# Reshaping a nanobody against a carrier domain-containing protein

The target is a carrier domain-containing protein from a Candidatus Kaiserbacteria bacterium: MKSYDEIVSEVKELIALKFNFPLEEIQPSSNISTLAKDSIQLFELLLSFEQYYQMEAAYEDVVQMHTVEDVTKYLAKNKYGVTQ

The starting binder is a nanobody: EVQLVESGGGLVQPGGSLRLSCAASGFTSSPDVMAWFRQAPGKEREFVAESKRGGRPKYGASVVGRFTMSRDDSKNTVYLQMNSLRAEDTAVYYCAALDYLGEGTFAIYWGQGTLVTVSS

The predicted pose of the binder on its target:
Amino acid sequence: MKSYDEIVSEVKELIALKFNFPLEEIQPSSNISTLAKDSIQLFELLLSFEQYYQMEAAYEDVVQMHTVEDVTKYLAKNKYGVTQ
Amino acid sequence: EVQLVESGGGLVQPGGSLRLSCAASGFTSSPDVMAWFRQAPGKEREFVAESKRGGRPKYGASVVGRFTMSRDDSKNTVYLQMNSLRAEDTAVYYCAALDYLGEGTFAIYWGQGTLVTVSS
Repeated sequence: MKSYDEIVSEVKELIALKFNFPLEEIQPSSNISTLAKDSIQLFELLLSFEQYYQMEAAYEDVVQMHTVEDVTKYLAKNKYGVTQ
Repeated sequence: EVQLVESGGGLVQPGGSLRLSCAASGFTSSPDVMAWFRQAPGKEREFVAESKRGGRPKYGASVVGRFTMSRDDSKNTVYLQMNSLRAEDTAVYYCAALDYLGEGTFAIYWGQGTLVTVSS
């Protein structure tokens, strides 16, 4: 199915699209809330991820995810059953 | 034309309760997601609660256990029952509606807000 690296790339692309932020400036260590303009963008990104990946994330889990890598690990584990 | 009108804000004592309503109009069908946000003076807008059509509500950590969101799709109205109110709950509360447009994109509509003041 998808590799971990493919998930990383997709997460970066979604963030770049939703935040209108340069893709090349997003790294796995990037803090997503720092990239966002406000909490509204963060909420929209969550909904976009859920729609794109056909899943529902508990808000309690979302608030624990800070970086691109955190989101990637969550998706890899909970959607695809893949580890790095 | 899409409109969201909040109501039910006011002055309440700590420990008290308020029920907010948000009437949505101008949608072809019930919005995919309805949500509540709030903004206290000098702070950014904060997520409070959301409800997807047909789903169970989800809450922000600061309000879980105290606030209850409900949704009446037949009236295109959402409610926020706020119990055990605290001074830090003082804010303008905003209703939001989100409709999926495809390709990971949502249209977002906001109400004008209703003020809740929790004060002795």

Numbering runs sequentially along each chain, without an antibody scheme. All structures and outcomes here are computed predictions, untested by experiment.

The site is mostly helical. The target's Ile40, Phe43 and Leu47 offer a hydrophobic surface, bordered by its polar Glu44, Ser48 and Gln51 and by its acidic Glu50 and Glu56. The nanobody meets it with framework residues and its three binding loops, CDR1, CDR2 and CDR3. Each step changes the binder and is compared with the parent sequence, the best design so far.

## Step 1: Glu50Ser, Leu98Phe

With serine in place of Glu50 in CDR2 and phenylalanine in place of Leu98 in CDR3, the design ranks better and becomes the parent sequence. Both positions still touch the target's Phe43, and position 98 keeps its contact with Leu47. The binder's Val33 also reaches Phe43 now. Removing a charge beside this hydrophobic patch may help, as may adding an aromatic ring, but the two effects cannot be separated.

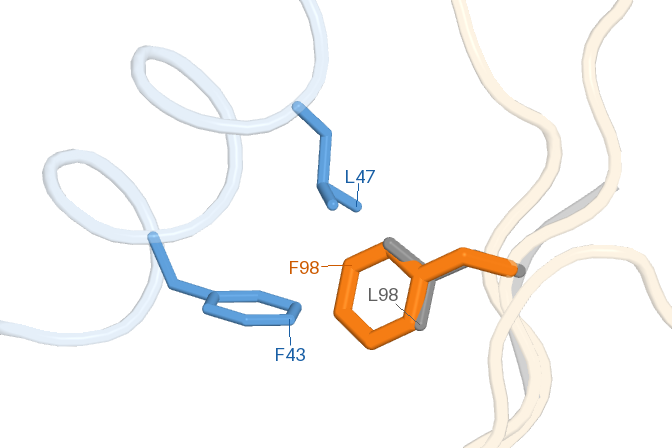
Leu98Phe beside the target's Phe43 and Leu47, with the old side chain gray, the new one orange and target residues blue. In every panel, a dashed line is a polar contact in that particular model; the text counts only contacts that most of the models share.

## Step 2: Ala35Leu, Lys58Ile, Tyr100Leu

Leucine in place of Ala35, isoleucine in place of Lys58 and leucine in place of Tyr100 rank far worse. No reliable binding arrangement emerges. In the parent sequence, Ala35 touches the target's Phe43, Lys58 forms salt bridges with its Glu50 and Glu56, and Tyr100 rests on its Gln51. Crowding at position 35 is one possible cause.

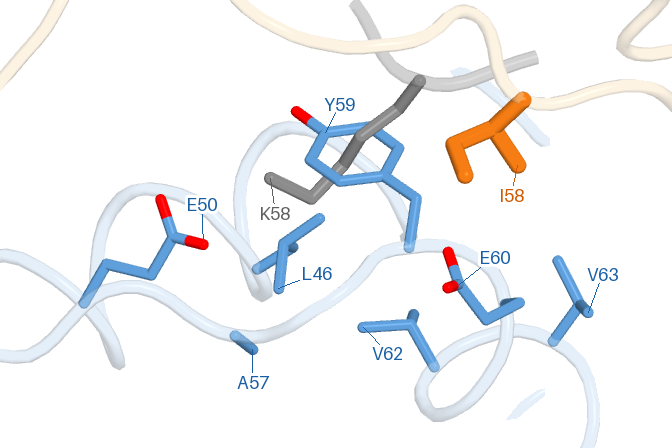
Lys58Ile with target residues including Leu46, Glu50, Ala57 and Tyr59.

## Step 3: Tyr59Arg, Phe98Gln

Arginine in place of Tyr59 and glutamine in place of Phe98 also rank far worse, leaving the binder's placement uncertain. The binder's Tyr59 had made a backbone hydrogen bond to the target's own Tyr59. Glutamine's polar amide may be a poor substitute for a ring against the target's Phe43 and Leu47.

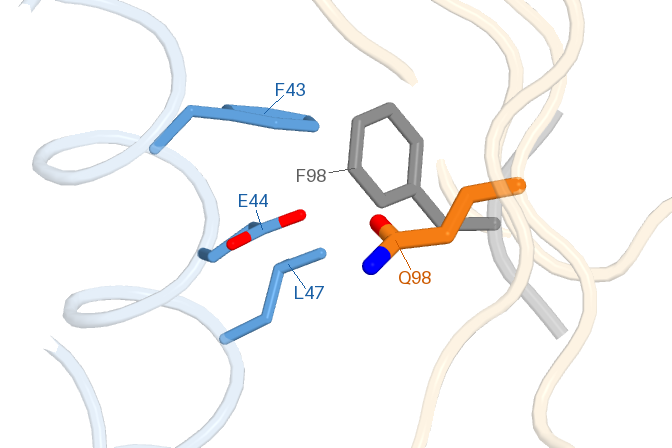
Phe98Gln near the target's Phe43, Glu44 and Leu47.

## Step 4: Arg56Lys, Lys58Leu, Phe98Thr

Lysine in place of Arg56, leucine in place of Lys58 and threonine in place of Phe98 leave the ranking about level, so the parent sequence stays. Position 56 loses a marginal contact, and Leu58 gives up the salt bridges while still touching the target's Tyr59. Thr98 keeps contact with the target's Phe43 and Leu47. Neither the charge at 58 nor the ring at 98 appears indispensable.

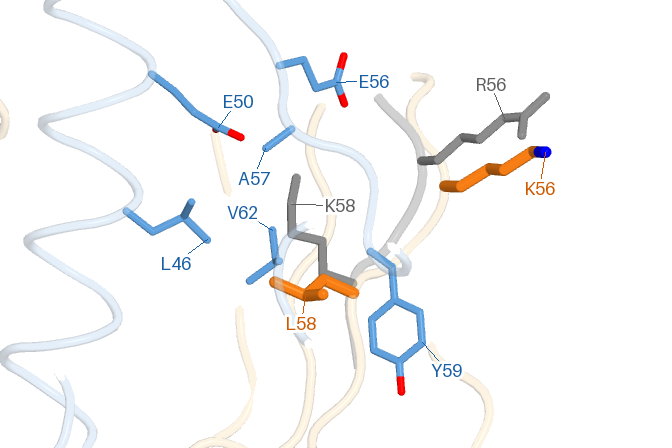
Lys58Leu and Arg56Lys with target residues including Glu50, Glu56 and Tyr59.

## Step 5: Phe98Gly, Phe106Ser

The ranking falls sharply with glycine in place of Phe98 and serine in place of Phe106, and no dependable complex is predicted. Both rings lay against the target's Leu47, so removing them together probably strips away too much hydrophobic contact.

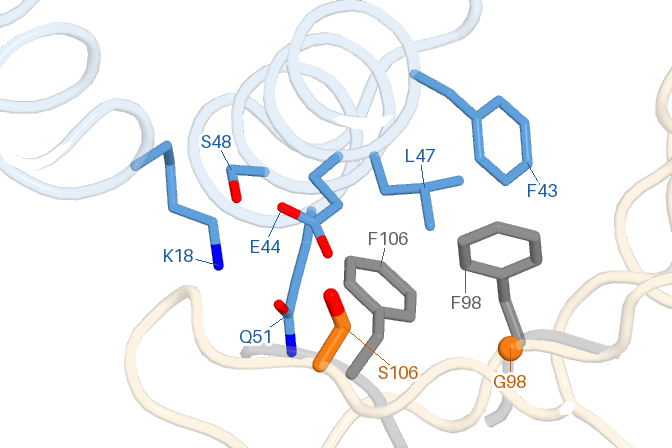
Phe106Ser and Phe98Gly around the target's Phe43, Leu47 and Ser48.

## Step 6: Val33Ala, Ile108Thr

Alanine in place of Val33 and threonine in place of Ile108 make little difference, and neither is kept. In CDR1, the shorter Ala33 retains the target's Leu47 but loses Phe43. In CDR3, Thr108 turns a glancing contact with the target's Glu44 into a hydrogen bond. Loss and gain may cancel.

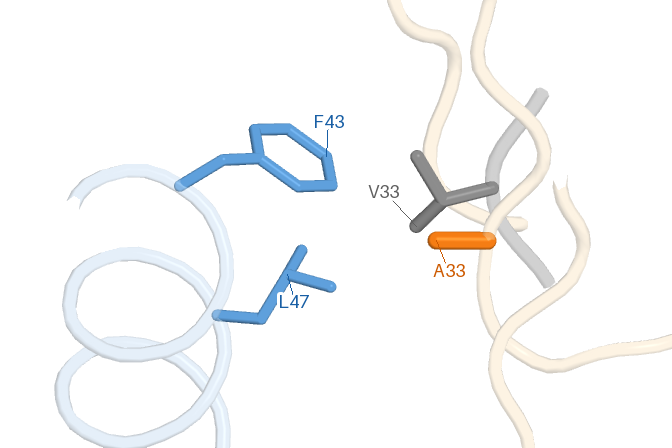
Val33Ala beside the target's Phe43 and Leu47.

## Step 7: Tyr100Ile, Phe106Arg

With isoleucine in place of Tyr100 and arginine in place of Phe106, the design ranks about the same and is set aside. Ile100 only brushes the target's Gln51, and Arg106 makes no lasting contact where phenylalanine touched Leu47. The contacts do not explain why these losses cost so little.

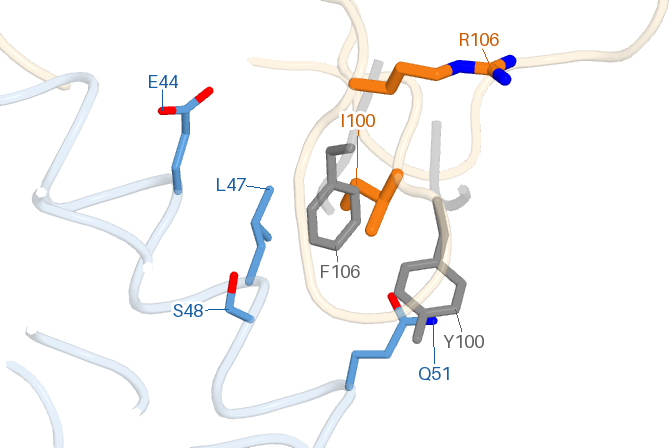
Phe106Arg and Tyr100Ile near the target's Leu47, Ser48 and Gln51.

## Step 8: Tyr59Trp, Tyr100Leu

Tryptophan in place of Tyr59 and leucine in place of Tyr100 bring no clear change, and the parent sequence stands. Trp59 preserves the bond to the target's Tyr59, which uses the binder's backbone, and Leu100 still lies against the target's Gln51. Leu100 is therefore unlikely to explain step 2 by itself.

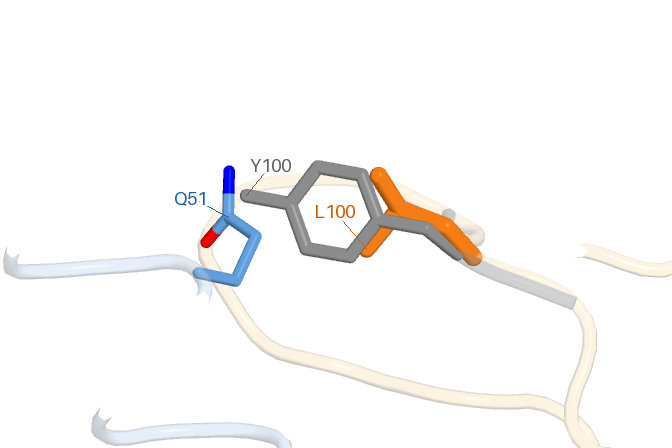
Tyr100Leu next to the target's Gln51.

## Step 9: Val33Trp, Phe106Asn

Tryptophan in place of Val33, together with asparagine in place of Phe106, is predicted to bind more weakly. Trp33 keeps the target's Phe43 and Leu47 and extends to its Glu50, while the binder's Lys52 loses its salt bridge to that glutamate, perhaps displaced by the bulky ring. Asn106 trades contact with the target's Leu47 for a hydrogen bond to Gln51.

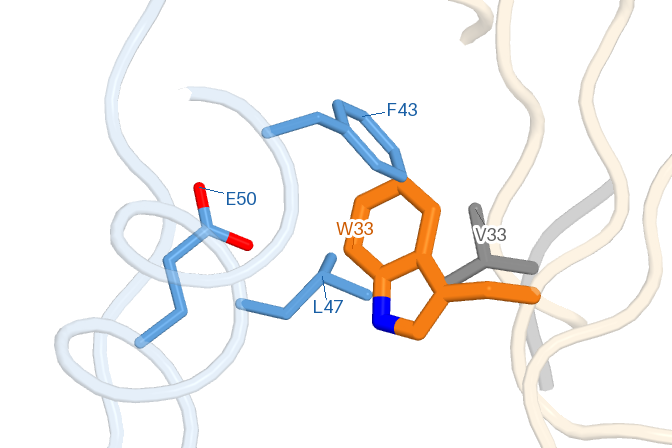
Val33Trp among the target's Phe43, Leu47 and Glu50.

## Step 10: Gly104Leu, Phe106Trp

Leucine in place of Gly104 and tryptophan in place of Phe106 rank far better, and both enter the parent sequence. Leu104 keeps a backbone hydrogen bond to the target's Lys18, loses one to Ser48, and adds side-chain contact with Gln51 and Tyr52. Trp106 spreads from the target's Leu47 onto Ser48 and Gln51. Together these CDR3 residues cover more of the helix, a likely source of the gain.

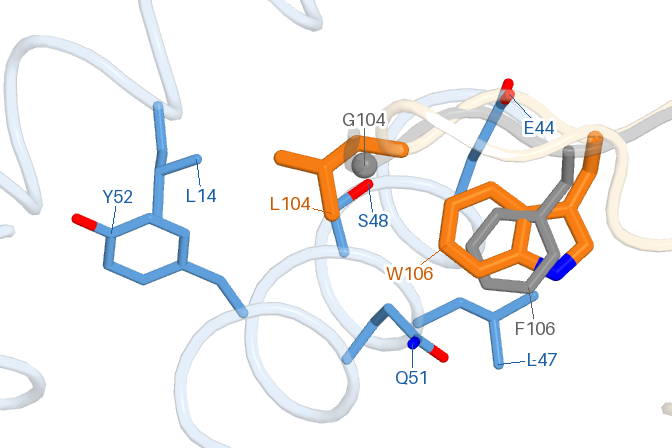
Gly104Leu and Phe106Trp with target residues including Leu47, Ser48, Gln51 and Tyr52.

## Step 11: Ser50Pro, Lys58Tyr, Tyr100Ser

Proline in place of Ser50, tyrosine in place of Lys58 and serine in place of Tyr100 rank worse. Pro50 still touches the target's Phe43 but may strain the binder's backbone. Tyr58 keeps the target's Leu46 and Tyr59 without the salt bridges, and Ser100 hydrogen-bonds to its Gln51 instead of lying against it. Any of these could contribute.

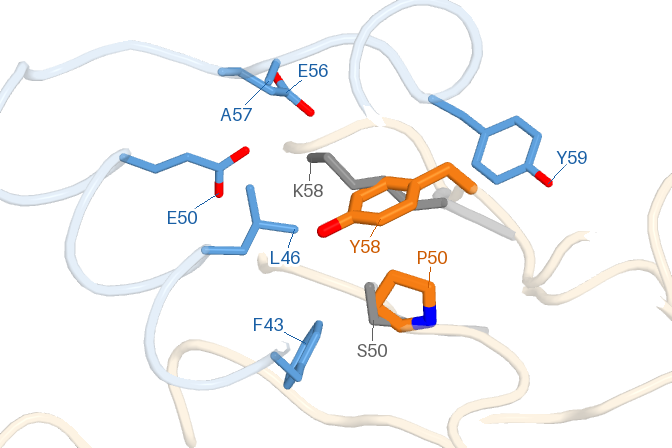
Lys58Tyr and Ser50Pro with target residues including Phe43, Leu46 and Tyr59.

## Step 12: Tyr100Lys, Leu104Phe

Weaker binding is predicted for lysine in place of Tyr100 with phenylalanine in place of Leu104. Lys100 hydrogen-bonds to the target's Gln51. Phe104 keeps leucine's contacts and adds the target's Ser48, but the binder's Trp106 loses Gln51. The larger ring may be competing with its neighbor for space.

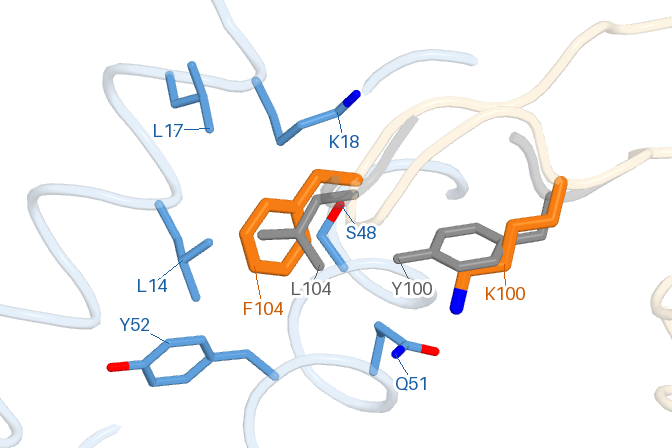
Leu104Phe and Tyr100Lys near the target's Lys18, Ser48, Gln51 and Tyr52.

## Step 13: Ser50Trp, Lys52Thr, Tyr59Met

Tryptophan in place of Ser50, threonine in place of Lys52 and methionine in place of Tyr59 rank below the parent sequence. Trp50 touches the target's Leu46 as well as Phe43, and Met59 makes a backbone bond to the target's Tyr59. However, Thr52 cannot form lysine's salt bridge with the target's Glu50, and the binder's Trp106 loses its packing against Ser48 and Gln51. These losses may outweigh the gains.

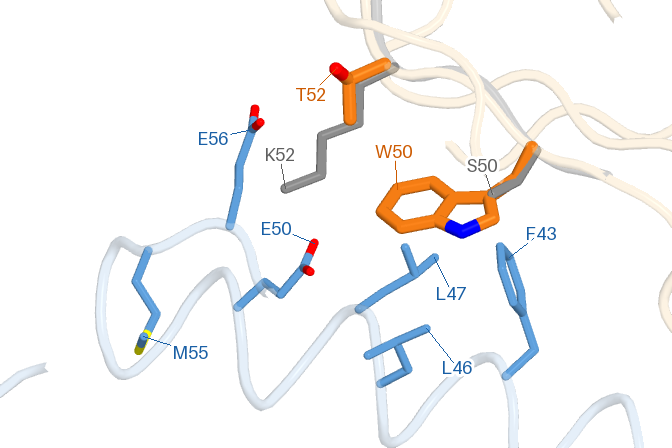
Ser50Trp and Lys52Thr with target residues including Phe43, Leu46, Glu50 and Glu56.

## Step 14: Arg56Asn, Trp106Glu

With asparagine in place of Arg56 and glutamate in place of Trp106, the design ranks worse. Asn56 gains a backbone hydrogen bond to the target's Glu56. Glu106 pairs with the target's Lys18, but sits near its like-charged Glu44 and gives up the broad contact with Leu47, Ser48 and Gln51. The salt bridge seems insufficient compensation.

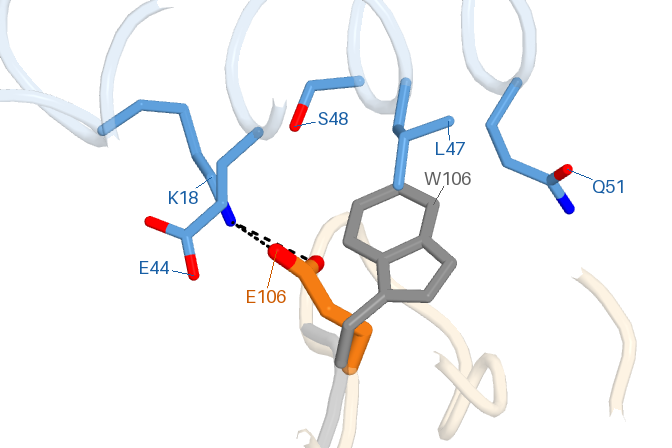
Trp106Glu amid the target's Lys18, Glu44, Leu47, Ser48 and Gln51.

## Step 15: Lys58Tyr, Trp106Lys

Tyrosine in place of Lys58 and lysine in place of Trp106 are predicted to bind much more weakly. Tyr58 loses the salt bridges but retains the target's Leu46, Ala57 and Tyr59. Lys106 finds no stable partner, and the binder's Leu104 slips off the target's Gln51. Losing tryptophan's coverage is a plausible cause, though Tyr58 may share the blame.

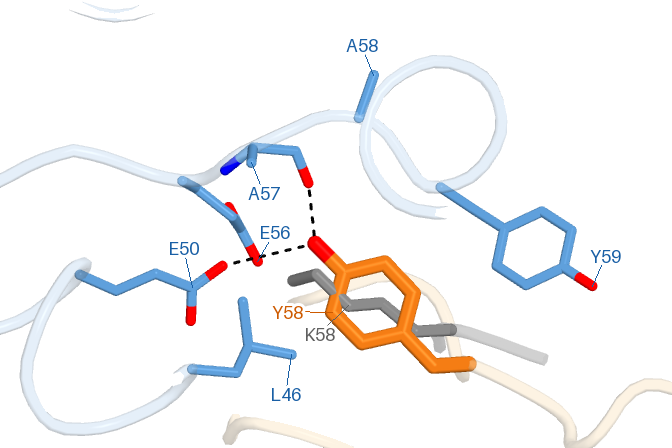
Lys58Tyr with target residues including Leu46, Glu50, Ala57 and Tyr59.

## Step 16: Gly55Arg, Lys58His, Leu101Glu

Arginine in place of Gly55, histidine in place of Lys58 and glutamate in place of Leu101 rank better, and all are carried forward. Arg55 lies against the target's Glu56, where glycine made no regular contact. His58 drops the salt bridges but hydrogen-bonds to the target's backbone at both Ala57 and Tyr59. Position 101 has no consistent contact before or after. The contacts point to CDR2, without isolating one substitution.

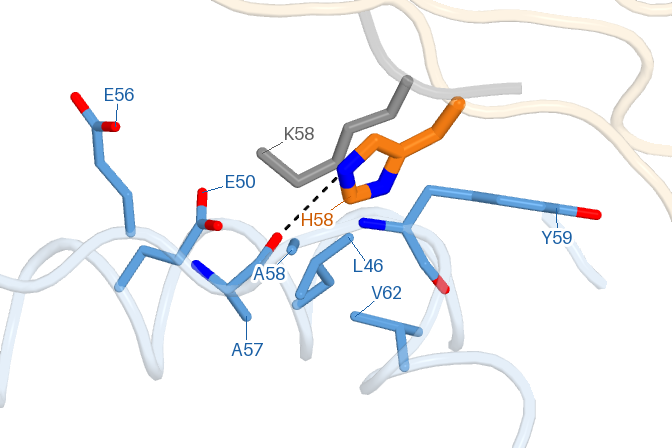
Lys58His with target residues including Glu56, Ala57 and Tyr59.

## Step 17: Ser29Asp, Arg56Phe

Aspartate in place of Ser29 and phenylalanine in place of Arg56 rank on a par with the parent sequence, which is retained. Position 29 makes no regular contact in either form. Phe56 loses the salt bridge that arginine now forms with the target's Glu60, suggesting that this pair adds little.

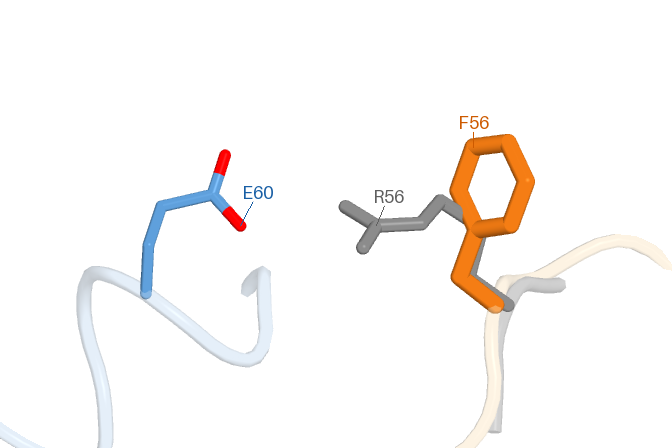
Arg56Phe near the target's Glu60.

## The resulting design

The best design comes from step 16 and includes the substitutions from steps 1 and 10. It ranks far better than the start, with a confidently predicted interface.

Its sequence is: EVQLVESGGGLVQPGGSLRLSCAASGFTSSPDVMAWFRQAPGKEREFVASSKRGRRPHYGASVVGRFTMSRDDSKNTVYLQMNSLRAEDTAVYYCAAFDYEGELTWAIYWGQGTLVTVSS

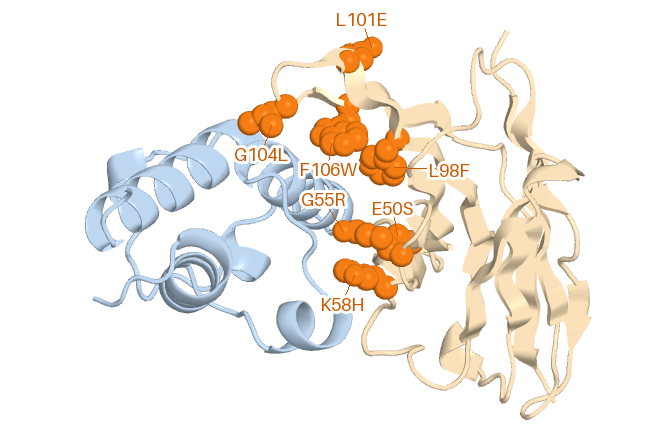
The final complex, with the target pale blue, the binder pale orange and side chains that differ from the start as orange spheres.

## What this target wants from a binder

The predictions favor hydrophobic cover over the target's Phe43 and Leu47, supplied by the binder's Val33 and Phe98, with small, uncharged Ser50 alongside. Framework residues Phe37, Phe47 and Trp110 extend that cover across the target's Phe43 and Ile40, though they were never varied. The largest predicted gain comes from pairing Leu104 with Trp106, an aliphatic side chain and a broad ring that together span the target's Leu47, Gln51 and Tyr52.

In CDR2, the favored combination has Lys52 pairing with the target's Glu50, Arg55 against its Glu56, and His58 bonding to its backbone. The binder's position 56 appears more forgiving.

The predictions discourage charged replacements for Trp106, removing the rings at 98 and 106 together, and trading packing at 100 for a hydrogen bond. Extra bulk at 33, 35 or 50, or beyond leucine at 104, also appears only in designs that rank worse. Because substitutions always came in groups, these cautions remain inferences.